Side-chain changes in a minibinder for isocitrate lyase

The binder covers a largely nonpolar patch of isocitrate lyase, where a helix bearing methionine and leucine lies beside a strand and a proline-rich loop. The binder has 63 residues and meets this surface with two helices.

Target sequence: MIGVGNGVRVYLACGVTDMRKGISGLAALAQDRLRQDPTSGALFAFRGRRGDRIKILTWDGQGFCLYYKVLETGRFPWPSPAEGVARLTAAQMAMLWEGIDWRRPSWSAPPSRVA

Starting binder, which serves as the first lead: SERERQRREKRSQLQNVIRTIIDLEIEAQAVAGNPKEHRETLRKLRAYEREFDRLHREEEALQ

The two are predicted to dock like this:
Amino acid sequence: MIGVGNGVRVYLACGVTDMRKGISGLAALAQDRLRQDPTSGALFAFRGRRGDRIKILTWDGQGFCLYYKVLETGRFPWPSPAEGVARLTAAQMAMLWEGIDWRRPSWSAPPSRVA
Amino acid sequence: SERERQRREKRSQLQNVIRTIIDLEIEAQAVAGNPKEHRETLRKLRAYEREFDRLHREEEALQ
């Protein structure tokens, strides 16, 4: 995972993102779906349908950088809602994604149905 | 070892708290048009943010 500086915001795009999208497509998603400035210097994280792939978009002052990670085993924990955006601090992101383990529990959803 | 077990437990607790914070942030956005529900959701969010800070300090102390 790329290093996250103190004070940097991380925005998680809830739901499924098409992992074929490149910089332009992801910047458009940050603007249109997340309602955030893609050139703000924040990190914008998107996860694919299978859960084993993320892309992180950020602007470094001169250009967009795109970080793409594919897990060999396991899935990235990700919010359950199909839409929306969540904001993390650097400490929260580090703890959430550090030590992803193929046996870690899936994301806990709020109760929305009775079993 | 016991120290290692305690660290794993704290990290599991921290991850659960972070997921709850994220779910509450999303809920707060969903209820932004209802001031009473929005305020209640933000109160919960702040309580879990304090819990994150407490657990994070405890996890660091197990170093």
């Amino acid at each position: 995972m790329i290093g996250v500086g103190n004070g940097v915001r991380v925005y998680l795009a809830c739901g499924v993102t098409d992992m074929r999208k490149g910089i332009s497509g992801l910047a458009a998603l940050a603007q249109d779906r997340l309602r955030q400035d893609p050139t703000s210097g924040a990190l914008f994280a998107f996860r694919g349908r299978r859960g084993d792939r993320i892309k992180i978009l950020t602007w470094d002052g001169q250009g967009f950088c795109l970080y793409y990670k594919v897990l060999e085993t396991g899935r990235f924990p990700w919010p359950s809602p199909a839409e929306g955006v969540a904001r993390l601090t650097a400490a929260q992101m580090a703890m959430l994604w550090e030590g992803i383990d193929w046996r870690r529990p899936s994301w806990s959803a709020p109760p929305s149905r009775v079993a | 070892s016991e120290r290692e077990r305690q660290r794993r437990e704290k990290r599991s607790q921290l991850q659960n708290v972070i997921r709850t914070i994220i779910d509450l942030e999303i809920e707060a956005q969903a209820v932004a048009g209802n001031p009473k529900e929005h305020r209640e959701t933000l109160r919960k969010l702040r309580a879990y943010e304090r819990e994150f800070d407490r657990l994070h300090r405890e996890e660091e102390a197990l170093q």

Nothing here is measured in a lab: both the structures and the outcomes are computed predictions.

1. Problem: What happens on changing the binder's glutamine 15 to tyrosine and phenylalanine 52 to lysine? Solution: The variant scores far below the starting design, and no reliable complex is predicted. Originally, Gln15 hydrogen-bonds to the backbone of target Met95, and Phe52 rests on target Ala91 and Gln92. Losing that bond or putting a charge in the ring's place could be responsible.

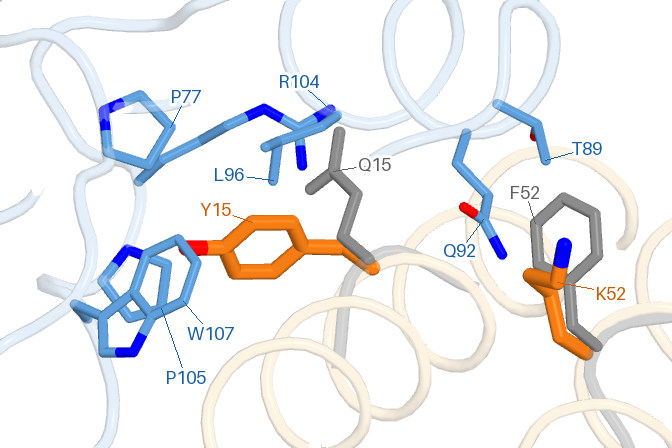
Glutamine 15 to tyrosine and phenylalanine 52 to lysine, overlaid on the earlier pose, with old side chains gray, new ones orange and target residues, including Gln92 and Leu96, blue. Each close-up shows one of several predicted models, with close polar atoms joined by dashes; the discussion ignores those that don't recur across predictions.

2. Problem: How does the binder fare with arginine 19 to isoleucine and aspartate 23 to glutamine? Solution: It scores below the current lead. Both original residues touch target Trp107, with Asp23 also forming a hydrogen bond. The variant's placement is uncertain, so the fate of those contacts is unknown.

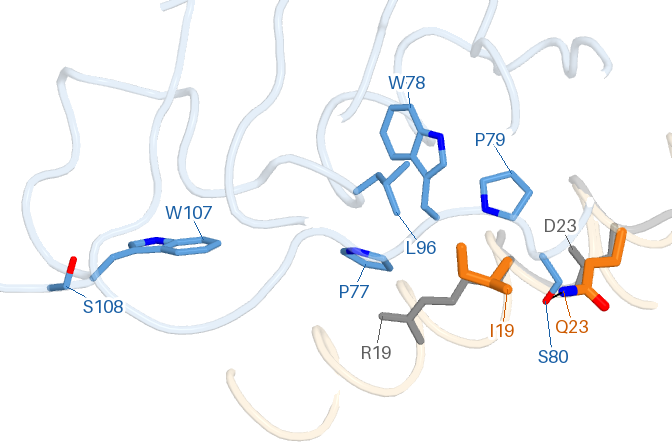
Arginine 19 to isoleucine and aspartate 23 to glutamine, near target Pro79 and Trp107.

3. Problem: What about isoleucine 22 to glutamate with aspartate 23 to histidine? Solution: This pair scores far below the current lead and has no dependable pose. Binder Ile22 sits among target Pro79, Ala86, Leu88 and Trp107, a nonpolar hollow where burying a carboxylate is probably costly.

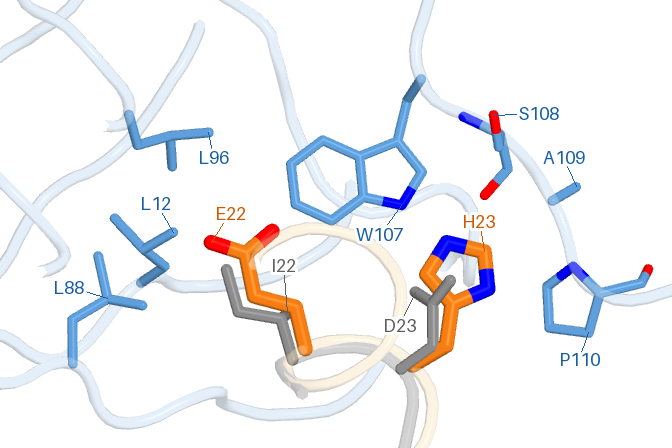
Isoleucine 22 to glutamate and aspartate 23 to histidine, overlaid on the earlier pose near target Leu88 and Trp107.

4. Problem: What follows from glutamine 15 to asparagine and glutamine 29 to tryptophan? Solution: The result scores far below the current lead, without a trustworthy pose. The two glutamines hydrogen-bond to the target backbone at Met95 and Val85, respectively. Asparagine may fall short of its partner, or tryptophan may crowd the strand.

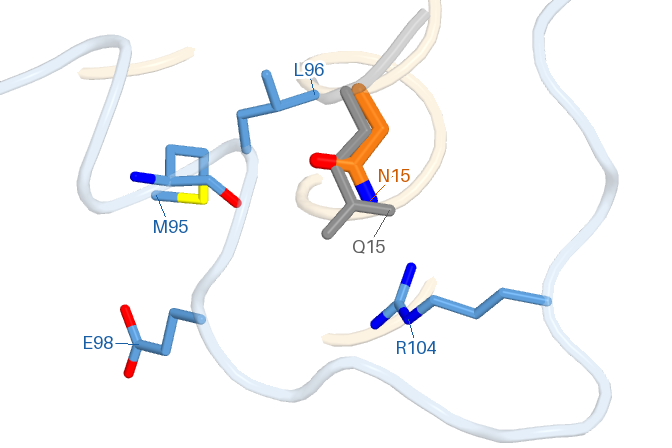
Glutamine 15 to asparagine, overlaid on the earlier pose near target Met95 and Leu96.

5. Problem: Where do isoleucine 18 to valine and aspartate 23 to glutamate leave the design? Solution: It scores above the current lead, and both changes are carried forward. Binder Val18 still meets target Gln92 and Leu96 but no longer Met95. Binder Glu23 has no steady partner, and Arg19 and Ile22 also lose their packing against target Trp107. These losses do not explain the gain, but they suggest that the tryptophan contacts are dispensable.

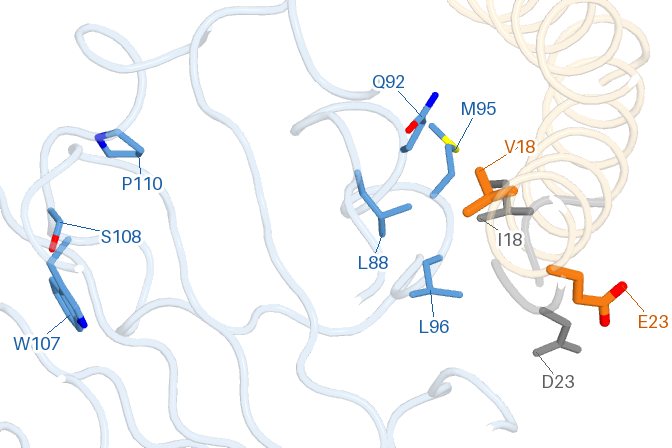
Isoleucine 18 to valine and aspartate 23 to glutamate, with target Gln92, Leu96 and Trp107.

6. Problem: What is the effect of glutamine 15 to tryptophan with isoleucine 26 to valine? Solution: The variant scores below the current lead. Binder Trp15 trades a backbone hydrogen bond for contact with target Pro77 and Leu96, while Val26 keeps target Pro81 but loses Cys14. The binder shifts, bringing its Arg8 and Arg11 against target Trp102 and its Val18 against target Met95. The added packing apparently fails to compensate.

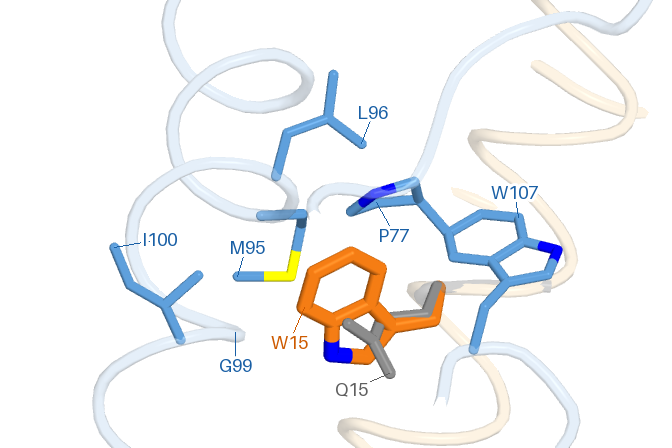
Glutamine 15 to tryptophan near target Pro77 and Leu96, with the old binder overlaid on the new pose.

7. Problem: How do leucine 14 to tryptophan and isoleucine 22 to alanine perform? Solution: Together they score far below the current lead, and the binder cannot be placed reliably. In the lead, Leu14 touches target Met95, and Ile22 fills the space between target Pro79, Ala86, Leu88 and Leu96. Alanine would probably leave a cavity there.

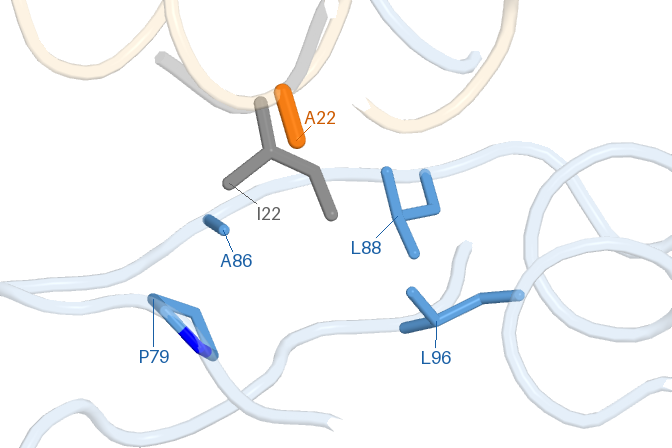
Isoleucine 22 to alanine, overlaid on the earlier pose among target Pro79, Ala86, Leu88 and Leu96.

8. Problem: What comes of leucine 14 to isoleucine and valine 18 to glycine? Solution: This design scores far below the current lead and lacks a clear pose. Glycine removes the side chain covering target Gln92 and Leu96 and tends to destabilize helices. Isoleucine's different branching may also fit target Met95 less well.

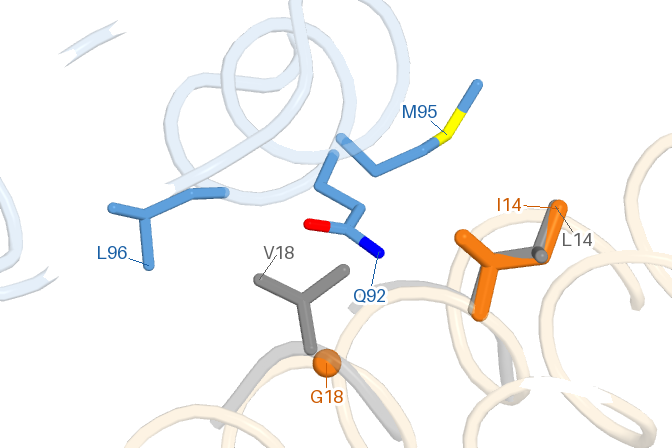
Valine 18 to glycine and leucine 14 to isoleucine, overlaid on the earlier pose near target Gln92, Met95 and Leu96.

9. Problem: What happens with glutamate 25 to glutamine and glutamate 59 to tyrosine? Solution: The pair scores above the current lead, and both changes are kept. Binder Gln25 retains the packing and backbone hydrogen bond at target Arg87 and adds Ala86. Where Glu59 had no steady partner, Tyr59 lies against target Met95 and hydrogen-bonds to target Glu98. Binder Val18 and His56 gain contact with target Leu88 and Met95, respectively, although binder Arg11 loses its salt bridge to Glu98. Fuller coverage of the methionine may help, but neither change is tested alone.

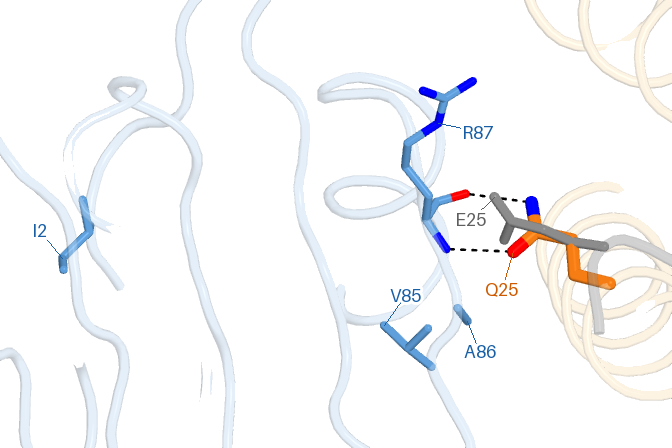
Glutamate 25 to glutamine, beside target Ala86 and Arg87.

10. Problem: How does the design respond to isoleucine 22 to leucine and glutamine 29 to leucine? Solution: It scores far below the current lead. Binder Leu22 touches target Leu88 and Leu96 but misses Pro79, Ala86 and Trp107, which isoleucine reaches. Binder Leu29 gives up the hydrogen bond to target Val85, and binder Ile26 leaves target Cys14. The hollow may select for shape as well as nonpolar character.

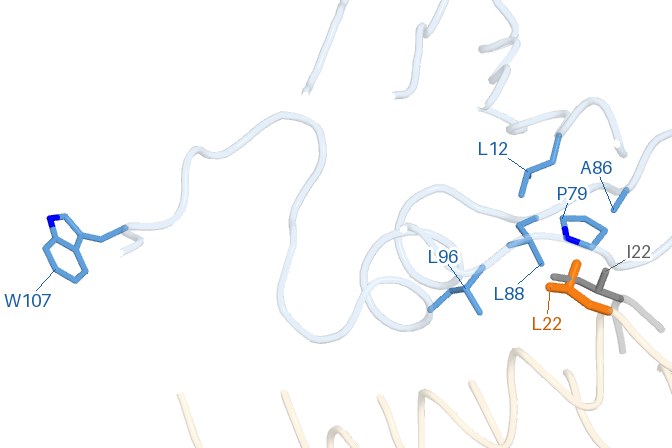
Isoleucine 22 to leucine, among target Pro79, Ala86, Leu88 and Leu96.

11. Problem: What about glutamate 23 to proline with glutamine 25 to leucine? Solution: The variant scores far below the current lead, with its placement unresolved. Binder Glu23 only grazes target Trp107, so proline more plausibly acts by distorting the first helix. Leucine also lacks the amide available to Gln25 for bonding to the backbone of target Arg87.

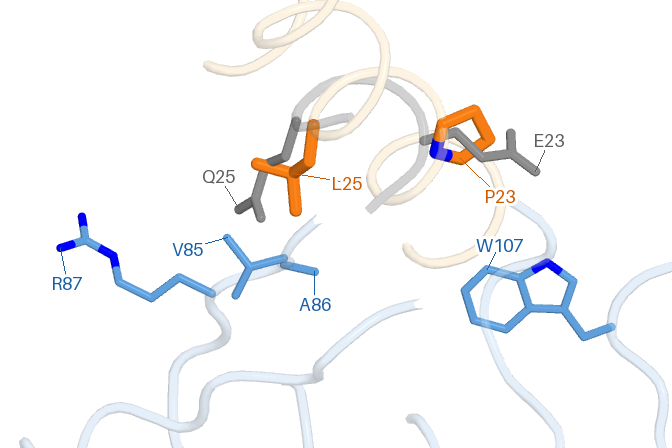
Glutamate 23 to proline and glutamine 25 to leucine, overlaid on the earlier pose near target Arg87 and Trp107.

12. Problem: What results from isoleucine 21 to arginine and phenylalanine 52 to glutamine? Solution: The combination scores far below the current lead and yields no reliable complex. Binder Ile21 only brushes target Gln92, whereas Phe52 covers target Ala91, Gln92 and Met95. Losing the ring is a likely cause, though the bulky, charged arginine could contribute.

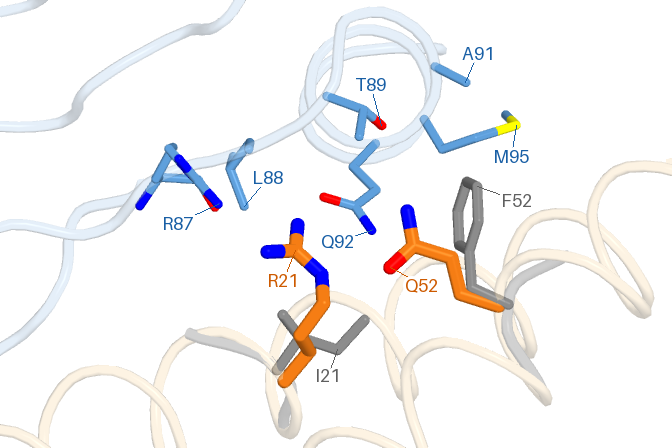
Isoleucine 21 to arginine and phenylalanine 52 to glutamine, overlaid on the earlier pose near target Ala91, Gln92 and Met95.

13. Problem: How do isoleucine 22 to glutamine and phenylalanine 52 to leucine fare? Solution: They score far below the current lead, leaving the pose uncertain. An amide probably suits the hollow around target Leu88 poorly, and leucine offers the target helix less surface than an aromatic ring does.

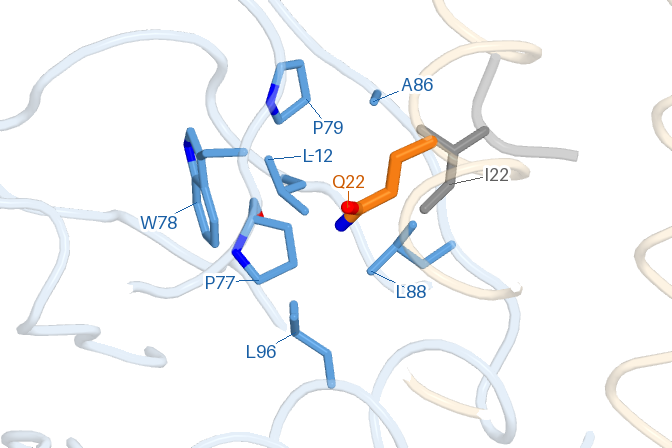
Isoleucine 22 to glutamine, near target Pro79, Ala86 and Leu88.

14. Problem: What is the effect of arginine 11 to alanine with glutamate 49 to lysine? Solution: This variant scores far below the current lead and has no convincing pose. In the lead, Arg11 leans on target Glu98, and Glu49 scarcely reaches target Gln92. Such modest contacts do not explain so large a drop.

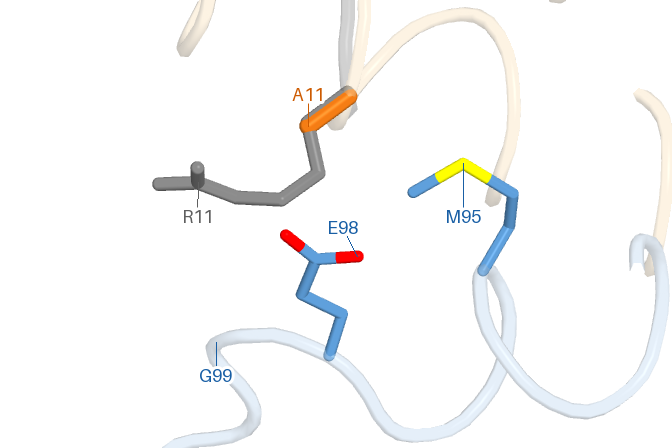
Arginine 11 to alanine, overlaid on the earlier pose near target Met95 and Glu98.

15. Problem: What follows from glutamine 15 to tyrosine and glutamine 25 to tyrosine? Solution: The design scores below the current lead. Binder Tyr25 preserves the contacts with target Ala86 and Arg87. Binder Tyr15 meets target Pro77, Leu96 and Ile100 but forfeits hydrogen bonds to the target backbone at Met95 and Glu98, and binder His56 leaves that methionine. As in step 6, a ring seems a poor exchange for glutamine's bonding at position 15.

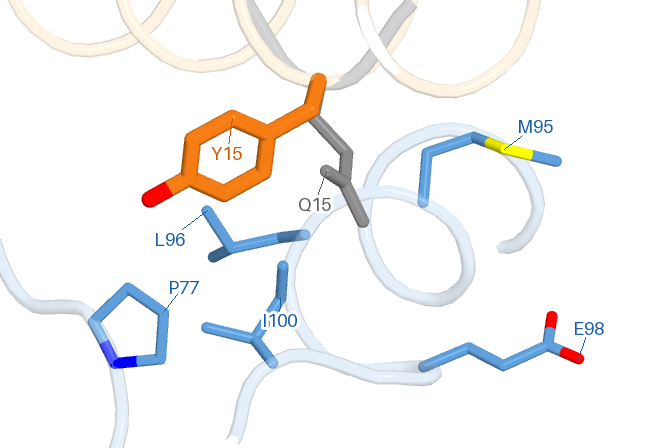
Glutamine 15 to tyrosine, near target Pro77, Leu96 and Ile100.

16. Problem: Where do leucine 14 to tryptophan and glutamine 29 to histidine leave the design? Solution: It scores above the current lead, and both changes are kept. Binder Trp14 extends from target Met95 to Glu98, with which binder Arg11 regains its salt bridge and adds a backbone hydrogen bond. These gains may outweigh the loss of bonds from binder positions 29 and 15 to target Val85 and Met95. Since Trp14 is tolerated here, alanine at position 22 is the likelier cause of the drop in step 7.

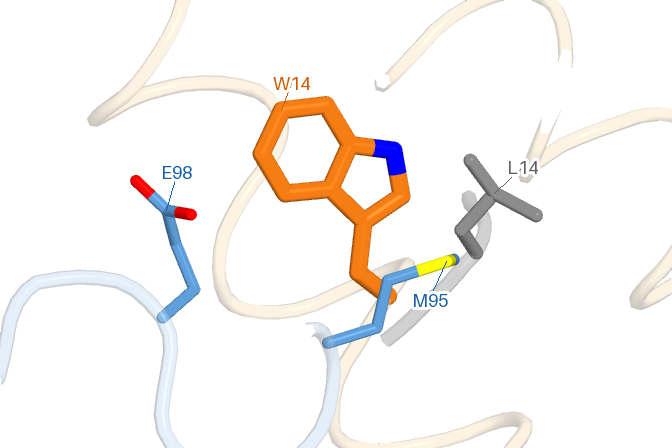
Leucine 14 to tryptophan, beside target Met95 and Glu98.

The best design overall comes from step 16 and scores far above the start. It carries Trp14, Val18, Glu23, Gln25, His29 and Tyr59.

Final binder: SERERQRREKRSQWQNVVRTIIELQIEAHAVAGNPKEHRETLRKLRAYEREFDRLHREYEALQ

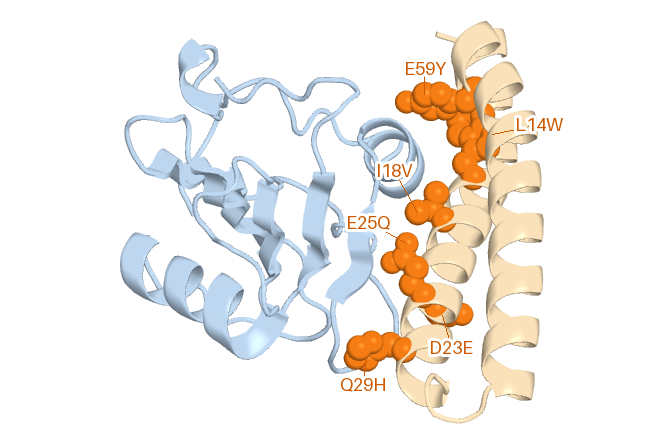
The final complex, with the target pale blue, the binder pale orange and side chains that differ from the start as orange spheres.

What does this target want from a binder? Because the changes come in pairs, preferences at single positions are inferences. The predictions favor a well-fitted nonpolar center: isoleucine at binder position 22 against target Pro79, Ala86 and Leu88, with Val18 on target Gln92 and Leu96, and Ile26 on target Pro81. They also favor rings around target Met95, supplied by binder Trp14, Phe52, His56 and Tyr59.

Around that center, they favor polar partners. Binder Gln15 bonds to the target backbone at Leu96 and Glu98, and Gln25 does so at Arg87. Binder Arg7, Arg11 and Tyr59 engage target Glu98, while binder Glu23 bonds to target Ser80. Steady contact with target Val85 or Trp107 appears optional.

The predictions argue against polar, smaller or differently branched side chains at binder position 22, removing the ring at 52, replacing Gln15 with asparagine or an aromatic residue, and putting glycine or proline in the middle of the first helix.